# Mutating an antibody Fv against a bacterial DUF4926 domain-containing protein

The target was a bacterial DUF4926 domain-containing protein: MAELAFKELEAVALRQDLPEFGLVAGDVGTVVFVHLDGQGYEVEFTDADGRTLAVQTLLPDQLAAVRGRQILHVRPLTTATS

The starting Fv, with its heavy (HC) and light (LC) chains each numbered sequentially, was: VH: QVQLQESGPGLVKPSETLSLTCTVSGFSVKYYPLHWVRQAPGKGLEWLGVILFGGLTGYNTPFTSRLTISVDTSKNQFSLKLSSVTAADTAVYYCAREQPMAFDHWGQGTLVTVSS VL: EIVLTQSPDFQSVTPKEKVTITCRASQSVSKFFHWYQQKPDQSPKLLIKHISTSLSGIPSRFSGSGSGTDFTLTINSLEAEDAATYYCQQMDLLSSTFGQGTKLEIK

Modelled complex:
Amino acid sequence: MAELAFKELEAVALRQDLPEFGLVAGDVGTVVFVHLDGQGYEVEFTDADGRTLAVQTLLPDQLAAVRGRQILHVRPLTTATS
Amino acid sequence: QVQLQESGPGLVKPSETLSLTCTVSGFSVKYYPLHWVRQAPGKGLEWLGVILFGGLTGYNTPFTSRLTISVDTSKNQFSLKLSSVTAADTAVYYCAREQPMAFDHWGQGTLVTVSS
Amino acid sequence: EIVLTQSPDFQSVTPKEKVTITCRASQSVSKFFHWYQQKPDQSPKLLIKHISTSLSGIPSRFSGSGSGTDFTLTINSLEAEDAATYYCQQMDLLSSTFGQGTKLEIK
Repeated sequence: MAELAFKELEAVALRQDLPEFGLVAGDVGTVVFVHLDGQGYEVEFTDADGRTLAVQTLLPDQLAAVRGRQILHVRPLTTATS
Repeated sequence: QVQLQESGPGLVKPSETLSLTCTVSGFSVKYYPLHWVRQAPGKGLEWLGVILFGGLTGYNTPFTSRLTISVDTSKNQFSLKLSSVTAADTAVYYCAREQPMAFDHWGQGTLVTVSS
Repeated sequence: EIVLTQSPDFQSVTPKEKVTITCRASQSVSKFFHWYQQKPDQSPKLLIKHISTSLSGIPSRFSGSGSGTDFTLTINSLEAEDAATYYCQQMDLLSSTFGQGTKLEIK
């Protein structure tokens, strides 16, 4: 399988910062929609209470799988620096 | 505050290339999908195309052979080139930002007239 | 290509009336379906996104509904300032289409 394949409701991690949305590489979101057979994804990022922080349209090369032998960490939220 | 502003020649001769630039402020072009839309006088909105983060583009089918959308992150701008124009390409051209999957901010529009 | 057909093309309405504008898609579309308002000599303005989500600063009299191929914009008590042209839009990652527009005028 050569194509990146993330599924709806799958956890994915950012591969890069999205500073205008207060997100950094490693932040985990959930795929909420798959575009064009995996050419792009809507990814929802929430806080620990389930409140939506952002929904972003992201390409496969901006995302990494959250699978296998990994330990998830908590990142406290801060307001994006000015 | 988020702002988009179209600029370019208001008059273009038939068969030449229409070239427009959208200059933005209040956000960085590299983090948002960016769109061009046009509206012929007295007519409805016509989507032209999009450029995504990473440079992937999508163009409306009638324009695939004539349209190029590009981004210049160093100038915080993105642009449109439409080749081989005719009078049918006379319209107000808008740039717009997408977030998420809706056009949340639009430029004021610029009229381009194609005439000899 | 997905074609969006709005109905009606034009409607003359009295203030305080309920107005319904419909948009029919030629095939099923996703939740990325929106309504825009455009007043004369102005840029379009996002009114309702993702079928039914209201935007900050948009009066509560505007609401959206629908799914699949059939979508509706409702103005629950029309005001004079609502005279405008309304467009539906569908989009995916790399494409989008607009409906032909519905012009509302005040009697």

All structures and binding outcomes here were computed predictions, not laboratory measurements.

## Mutant 1

The HC P100V and LC L94I changes were predicted to hurt binding relative to the starting design, which served as the first reference. HC P100, in CDR-H3, had rested against target V55, and LC L94, in CDR-L3, against target L36. Both replacements were hydrophobic, but the mutant could not be placed reliably on the target, leaving the cause unclear.

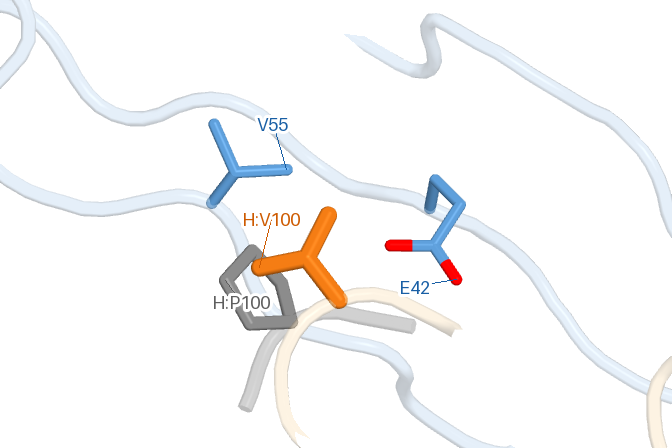
HC P100V is shown with the old side chain in gray, the new one in orange, and target E42 and V55 in blue. In every panel, a dashed line is a polar contact in that particular model; a bond that most other predictions lack is treated as absent in the text.

## Mutant 2

HC Y31V with HC M101T greatly weakened predicted binding. HC Y31 had covered target loop residues L18, P19 and E20, while HC M101 had reached target H35, E42 and T57 on the strands. No dependable complex emerged, but short, branched side chains may have lacked the reach for these patches.

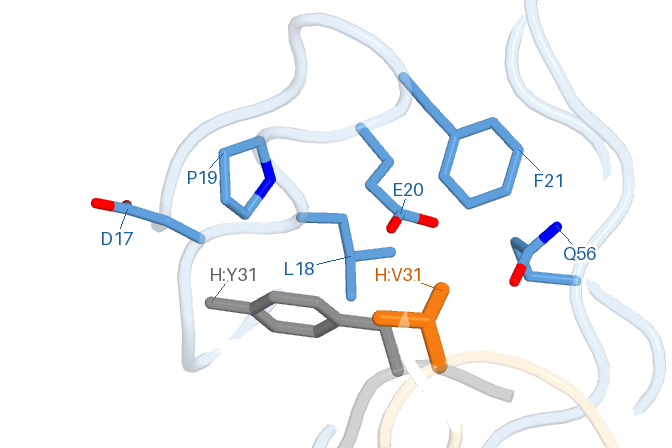
HC Y31V is shown with target D17 through F21 and Q56.

## Mutant 3

LC T53E and LC M91Q, compared with the reference, produced looser predicted binding. Neither original residue had made a steady contact with the target, and the mutant's position was uncertain, so the contacts did not explain the loss.

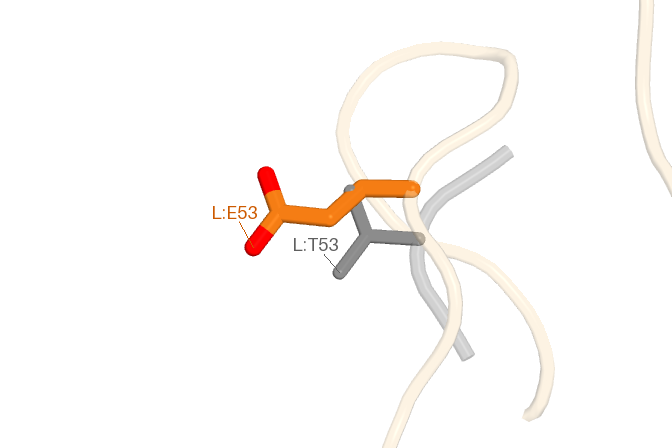
LC T53E is shown with no target residue near enough to draw.

## Mutant 4

With HC M101Y and LC S30V, the Fv was predicted to bind far more weakly than the reference. The flexible HC methionine had fitted against target H35, E42 and T57, and LC S30 had lain against target F33. A rigid tyrosine ring may have suited the methionine's site poorly, although there was no trustworthy structure to support this.

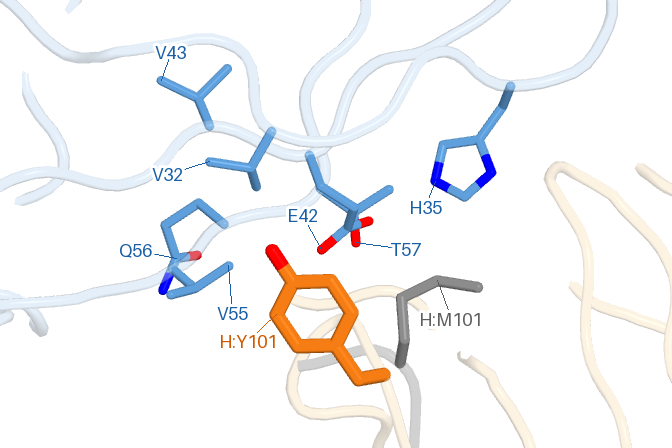
HC M101Y is overlaid on the reference pose, among target residues including H35, E42 and T57.

## Mutant 5

The HC Y31M and HC P100M changes severely hurt predicted binding. They removed the aromatic ring lying on target L18, P19 and E20 and the proline beside target V55. The new contacts could not be established. Losing a flat packing surface or loosening the CDR-H3 backbone could each have contributed.

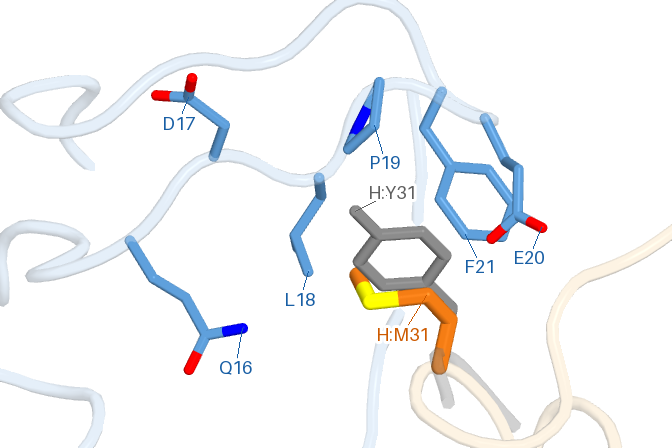
HC Y31M is shown beside target Q16 through F21.

## Mutant 6

HC Y31N with HC F53Y weakened predicted binding. Asparagine offered less surface to the target loop around P19, while tyrosine added a hydroxyl to the ring that had met target Q62. The modelled arrangement was too uncertain to interpret, and the starting design remained the reference.

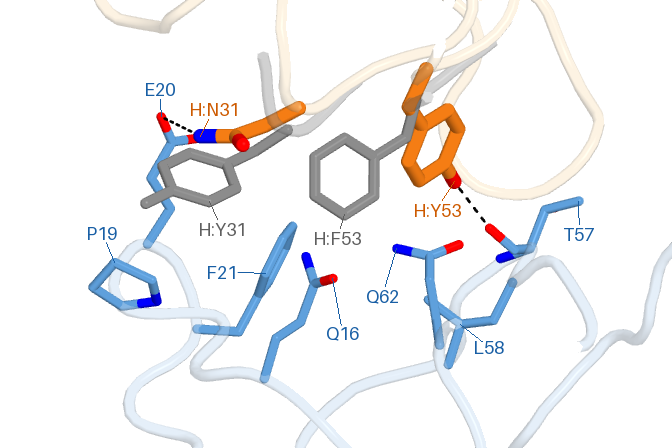
HC F53Y and HC Y31N are shown with target residues including P19, E20, F21 and Q62.

## Mutant 7

HC F53P and HC E98L, compared with the reference, produced tighter predicted binding. HC P53 kept the contact with target Q62 and added target L59. HC E98 had only grazed target T57, and leucine made no steady contact.

Elsewhere, HC R97 gained a salt bridge to target E20, and LC K31 met target F33. HC Y31 exchanged target P19 and E20 for Q16, and HC S28 lost its backbone hydrogen bond to target E20. Removing the acid next to HC R97 may have freed that arginine to pair with the target, although the proline's packing could also explain the gain. Both mutations entered the reference.

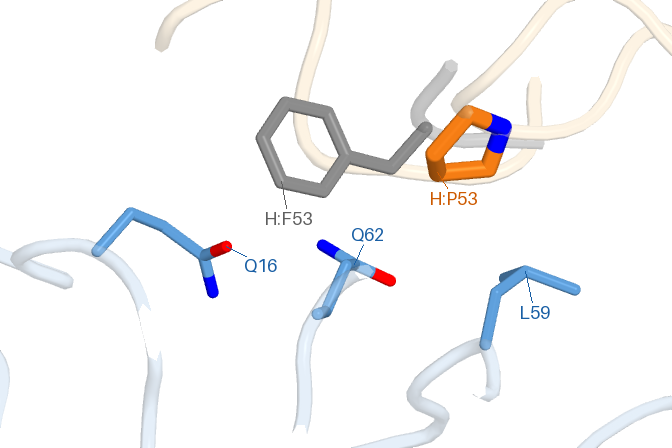
HC F53P is shown with target Q16, L59 and Q62.

## Mutant 8

With HC F103L and LC D92I, the Fv was expected to bind much more weakly than the new reference. LC D92 had leaned on target L36. HC F103 had no steady target contact, but this position at the base of CDR-H3 commonly supports pairing of the two chains. The damage may therefore have been indirect, though no reliable pose was available to show it.

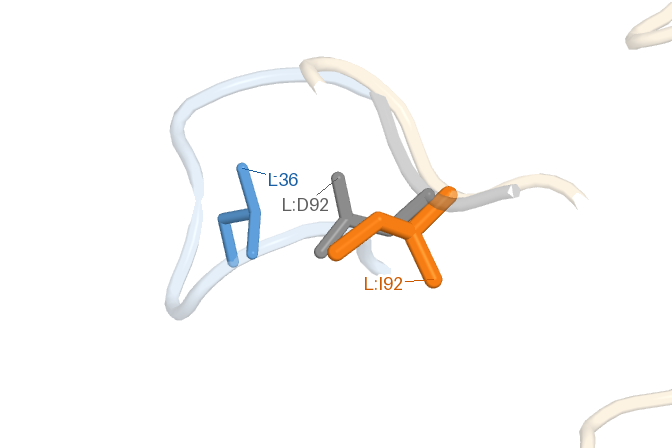
LC D92I is shown beside target L36.

## Mutant 9

The HC R97T and LC L93V changes were predicted to hurt binding greatly. Threonine could not reproduce the arginine's salt bridge to target E20, and valine was shorter than the leucine that had spanned target H35, L36 and Q39. Either loss was a plausible cause, but the mutant's placement remained unresolved.

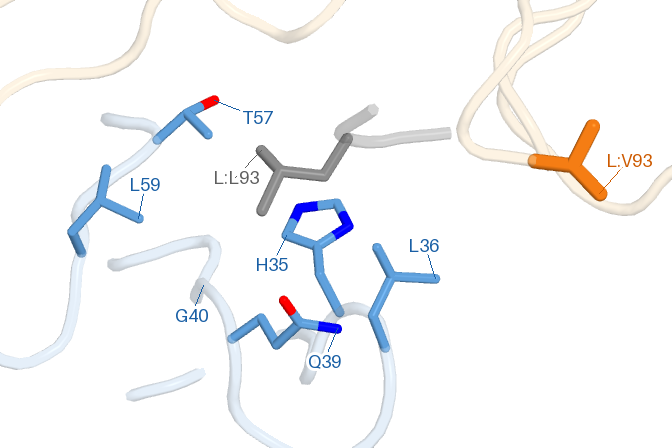
LC L93V is overlaid on the reference pose, with target residues including H35, L36, Q39 and G40.

## Mutant 10

HC L98Q with HC P100Y improved predicted binding. HC Y100 kept the proline's contact with target V55 and extended to target A54, while HC Q98 just brushed target T57. The hydrogen bond from HC S28 to target E20 returned, and HC Y31 left target Q16 to regain P19 and E20. HC P53 lost its packing against target L59 and Q62.

Broader coverage by the tyrosine and the restored loop contacts may have outweighed those losses. This mutant became the reference.

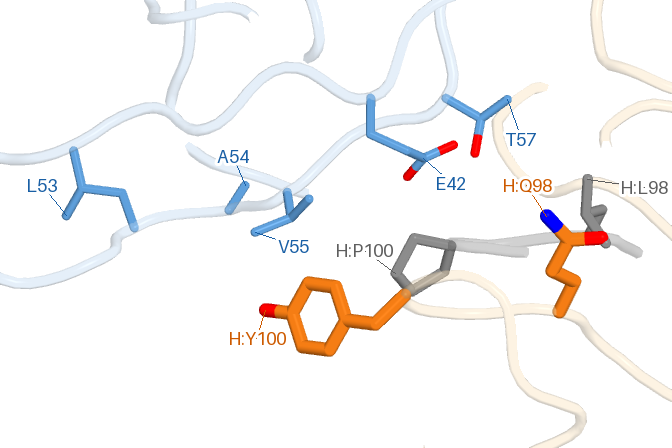
HC P100Y and HC L98Q are shown with target E42, L53, A54, V55 and T57.

## Mutant 11

HC Y32K and LC L93Y, compared with the reference, produced far looser predicted binding. HC Y32 had both hydrogen-bonded to target E20 and packed against target F21, a double role well suited to tyrosine. LC L93 had nestled among target H35, L36, Q39 and G40. No credible complex was obtained, but lysine lacked a ring for the first site, and tyrosine may have crowded the second.

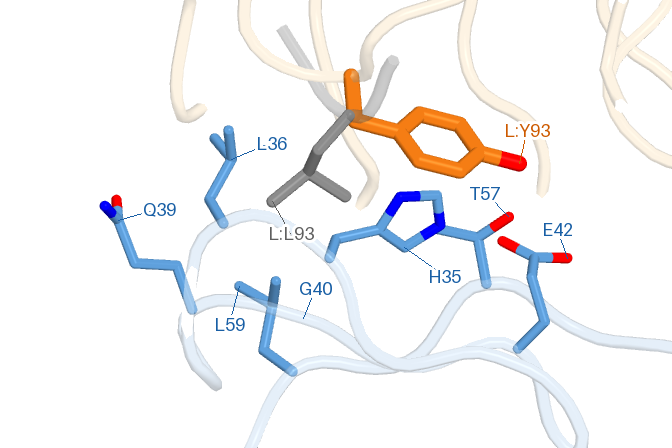
LC L93Y is overlaid on the reference pose, near target residues including H35, L36, Q39 and E42.

## Mutant 12

With HC Y100M and LC L93V, the Fv was predicted to bind far more weakly than the reference. HC M100 retained target V55 but lost A54, and LC V93 held none of the leucine's contacts. The Fv shifted, bringing HC Y31, P33 and L52 against target F21, T57 and H35, respectively. HC Y31 left target P19, and the hydrogen bonds from HC S28 and Y32 to target E20 broke. The new packing apparently could not compensate.

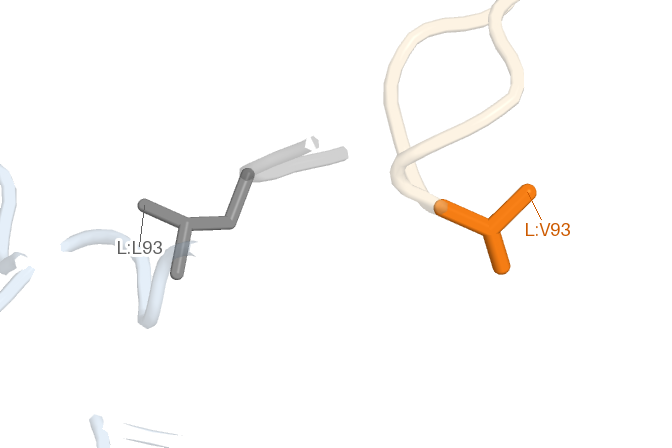
LC L93V is shown with the reference overlaid on the mutant's pose and no target residue within drawing range.

## Mutant 13

The HC S28H and HC M101N changes hurt predicted binding. HC H28 preserved the backbone hydrogen bond to target E20. HC N101 formed a hydrogen bond to target E42 but gave up the methionine's packing against target H35 and E42. This suggested that packing was worth more here than a polar bond, whose partners must first shed water, although the mutations were not tested separately.

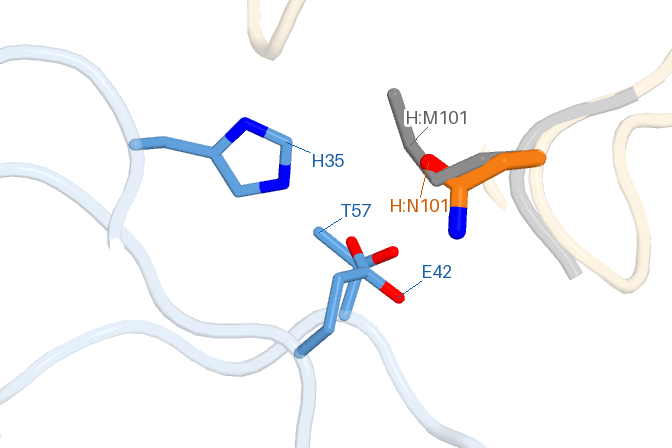
HC M101N is shown with target H35, E42 and T57.

## Mutant 14

HC Y32W with HC L56G sharply weakened predicted binding. Tryptophan still met target F21 but, lacking the tyrosine hydroxyl, made no hydrogen bond to target E20. HC position 56 traded a glancing contact with target L59 for equally faint ones with target L36 and Q39.

The Fv moved and gained the same contacts as in mutant 12, while HC S28, HC Y31 and LC S30 lost target E20, P19 and F33, respectively. An aromatic ring alone may have been insufficient at HC position 32.

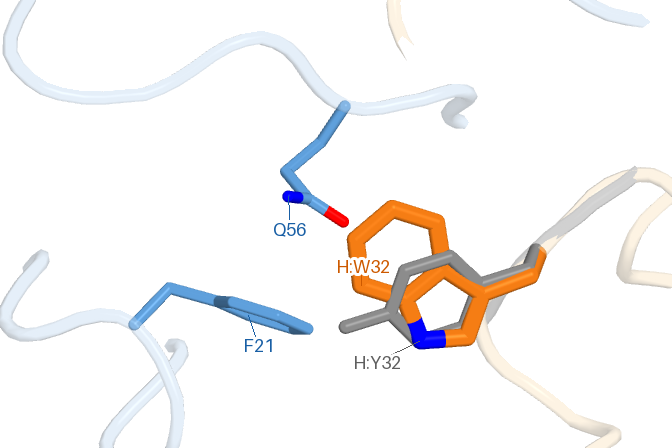
HC Y32W is shown with target F21 and Q56, with the reference overlaid on the mutant's pose.

## Mutant 15

HC M101H and LC L93Y, compared with the reference, produced much looser computed binding. The methionine and leucine had both pressed against target H35, one from each chain. Rings may have fitted poorly where these aliphatic side chains converged, but the mutant's geometry was too uncertain to tell.

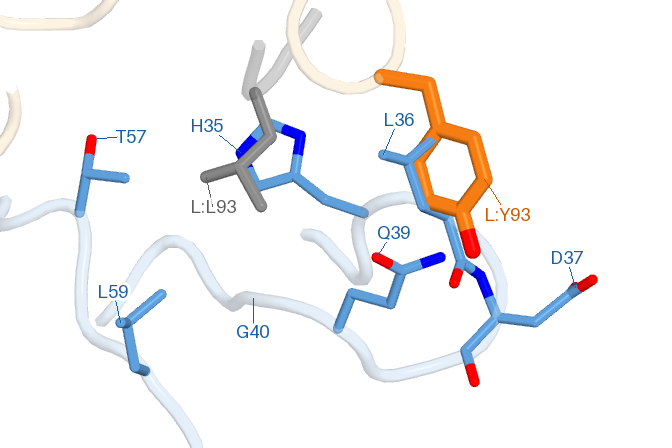
LC L93Y is overlaid on the reference pose, beside target residues including H35, L36, D37 and Q39.

## Mutant 16

With HC Y31R and LC S30W, the Fv was expected to bind far more weakly than the reference. HC Y31 had lain across target L18, P19 and E20, and LC S30 against target F33. Arginine might in principle have paired with the glutamate, and tryptophan stacked on the phenylalanine, but no convincing pose supported either idea. The reference was retained.

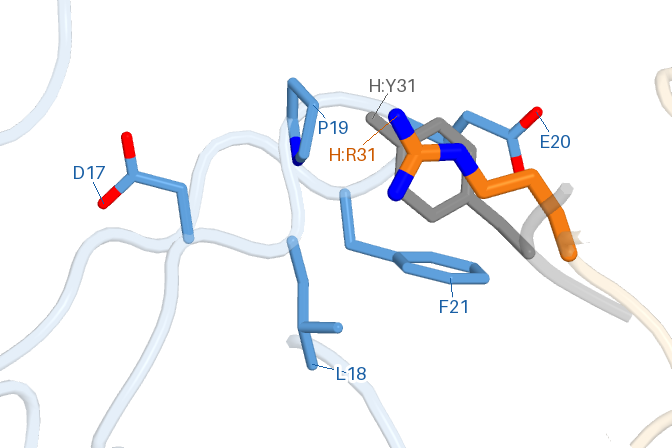
HC Y31R is shown with target D17 through F21.

## Mutant 17

The HC Y100E and LC D92G changes helped predicted binding. HC E100 kept target V55, presumably through its methylene groups, but lost A54. LC D92 had only skimmed target H35 and L36, and glycine made no steady contact. Its neighbor LC L93, however, gained target L59. Glycine may have let CDR-L3 settle more closely, although neither mutation could be credited alone. Both were kept.

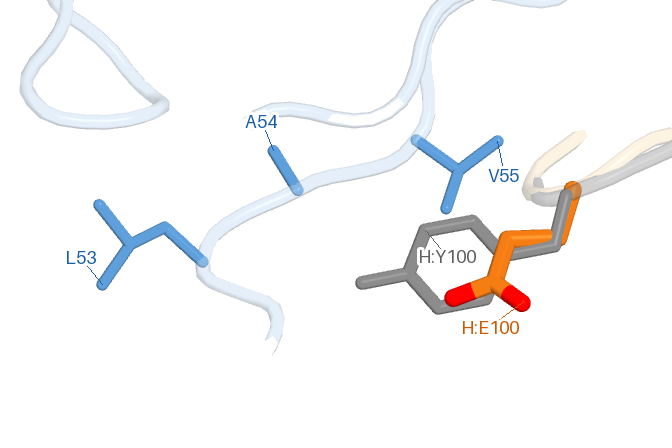
HC Y100E is shown with target L53, A54 and V55.

## The resulting design

Mutant 17 was the best design overall, with far stronger predicted binding than the start. It carried HC F53P, HC E98Q, HC P100E and LC D92G.

Its sequence was: VH: QVQLQESGPGLVKPSETLSLTCTVSGFSVKYYPLHWVRQAPGKGLEWLGVILPGGLTGYNTPFTSRLTISVDTSKNQFSLKLSSVTAADTAVYYCARQQEMAFDHWGQGTLVTVSS VL: EIVLTQSPDFQSVTPKEKVTITCRASQSVSKFFHWYQQKPDQSPKLLIKHISTSLSGIPSRFSGSGSGTDFTLTINSLEAEDAATYYCQQMGLLSSTFGQGTKLEIK

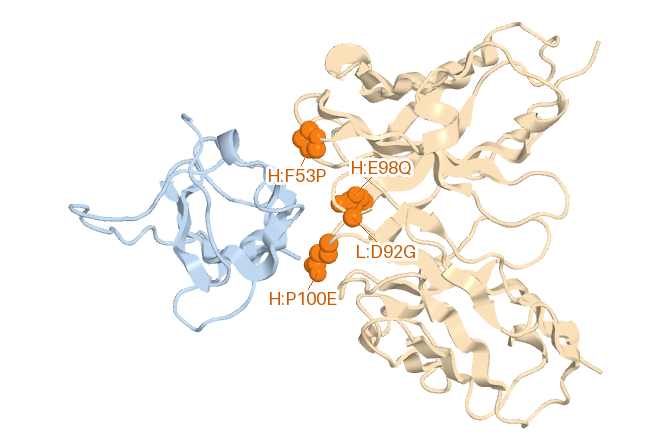
The whole final complex is shown with the target in pale blue, the Fv in pale orange, and side chains that differ from the start as orange spheres.

## What the predictions favored

Because mutations came in pairs, preferences at single positions were inferred. On the target's P19 to F21 loop, the predictions favored two tyrosines: HC Y31 for broad packing, and HC Y32 for a ring against target F21 and a hydrogen bond to target E20. HC position 28 added a backbone hydrogen bond to the same glutamate.

Around target H35 and E42, they favored flexible, nonpolar methionine at HC 101 and leucine at LC 93, which reached target H35, L36, Q39, G40 and L59. Aromatic LC F32, never varied, covered target F33, H35 and E42, with small LC S30 also against target F33.

HC position 100, facing target V55, followed no simple rule: tyrosine and glutamate appeared in improved mutants, valine and methionine in poorer ones. The favored background had proline at HC 53, an uncharged residue at HC 98 and glycine at LC 92.

The predictions argued against replacing either CDR-H1 tyrosine and against shorter or ring-bearing side chains at HC 101 and LC 93. Every predicted gain left those residues intact and changed the positions around them.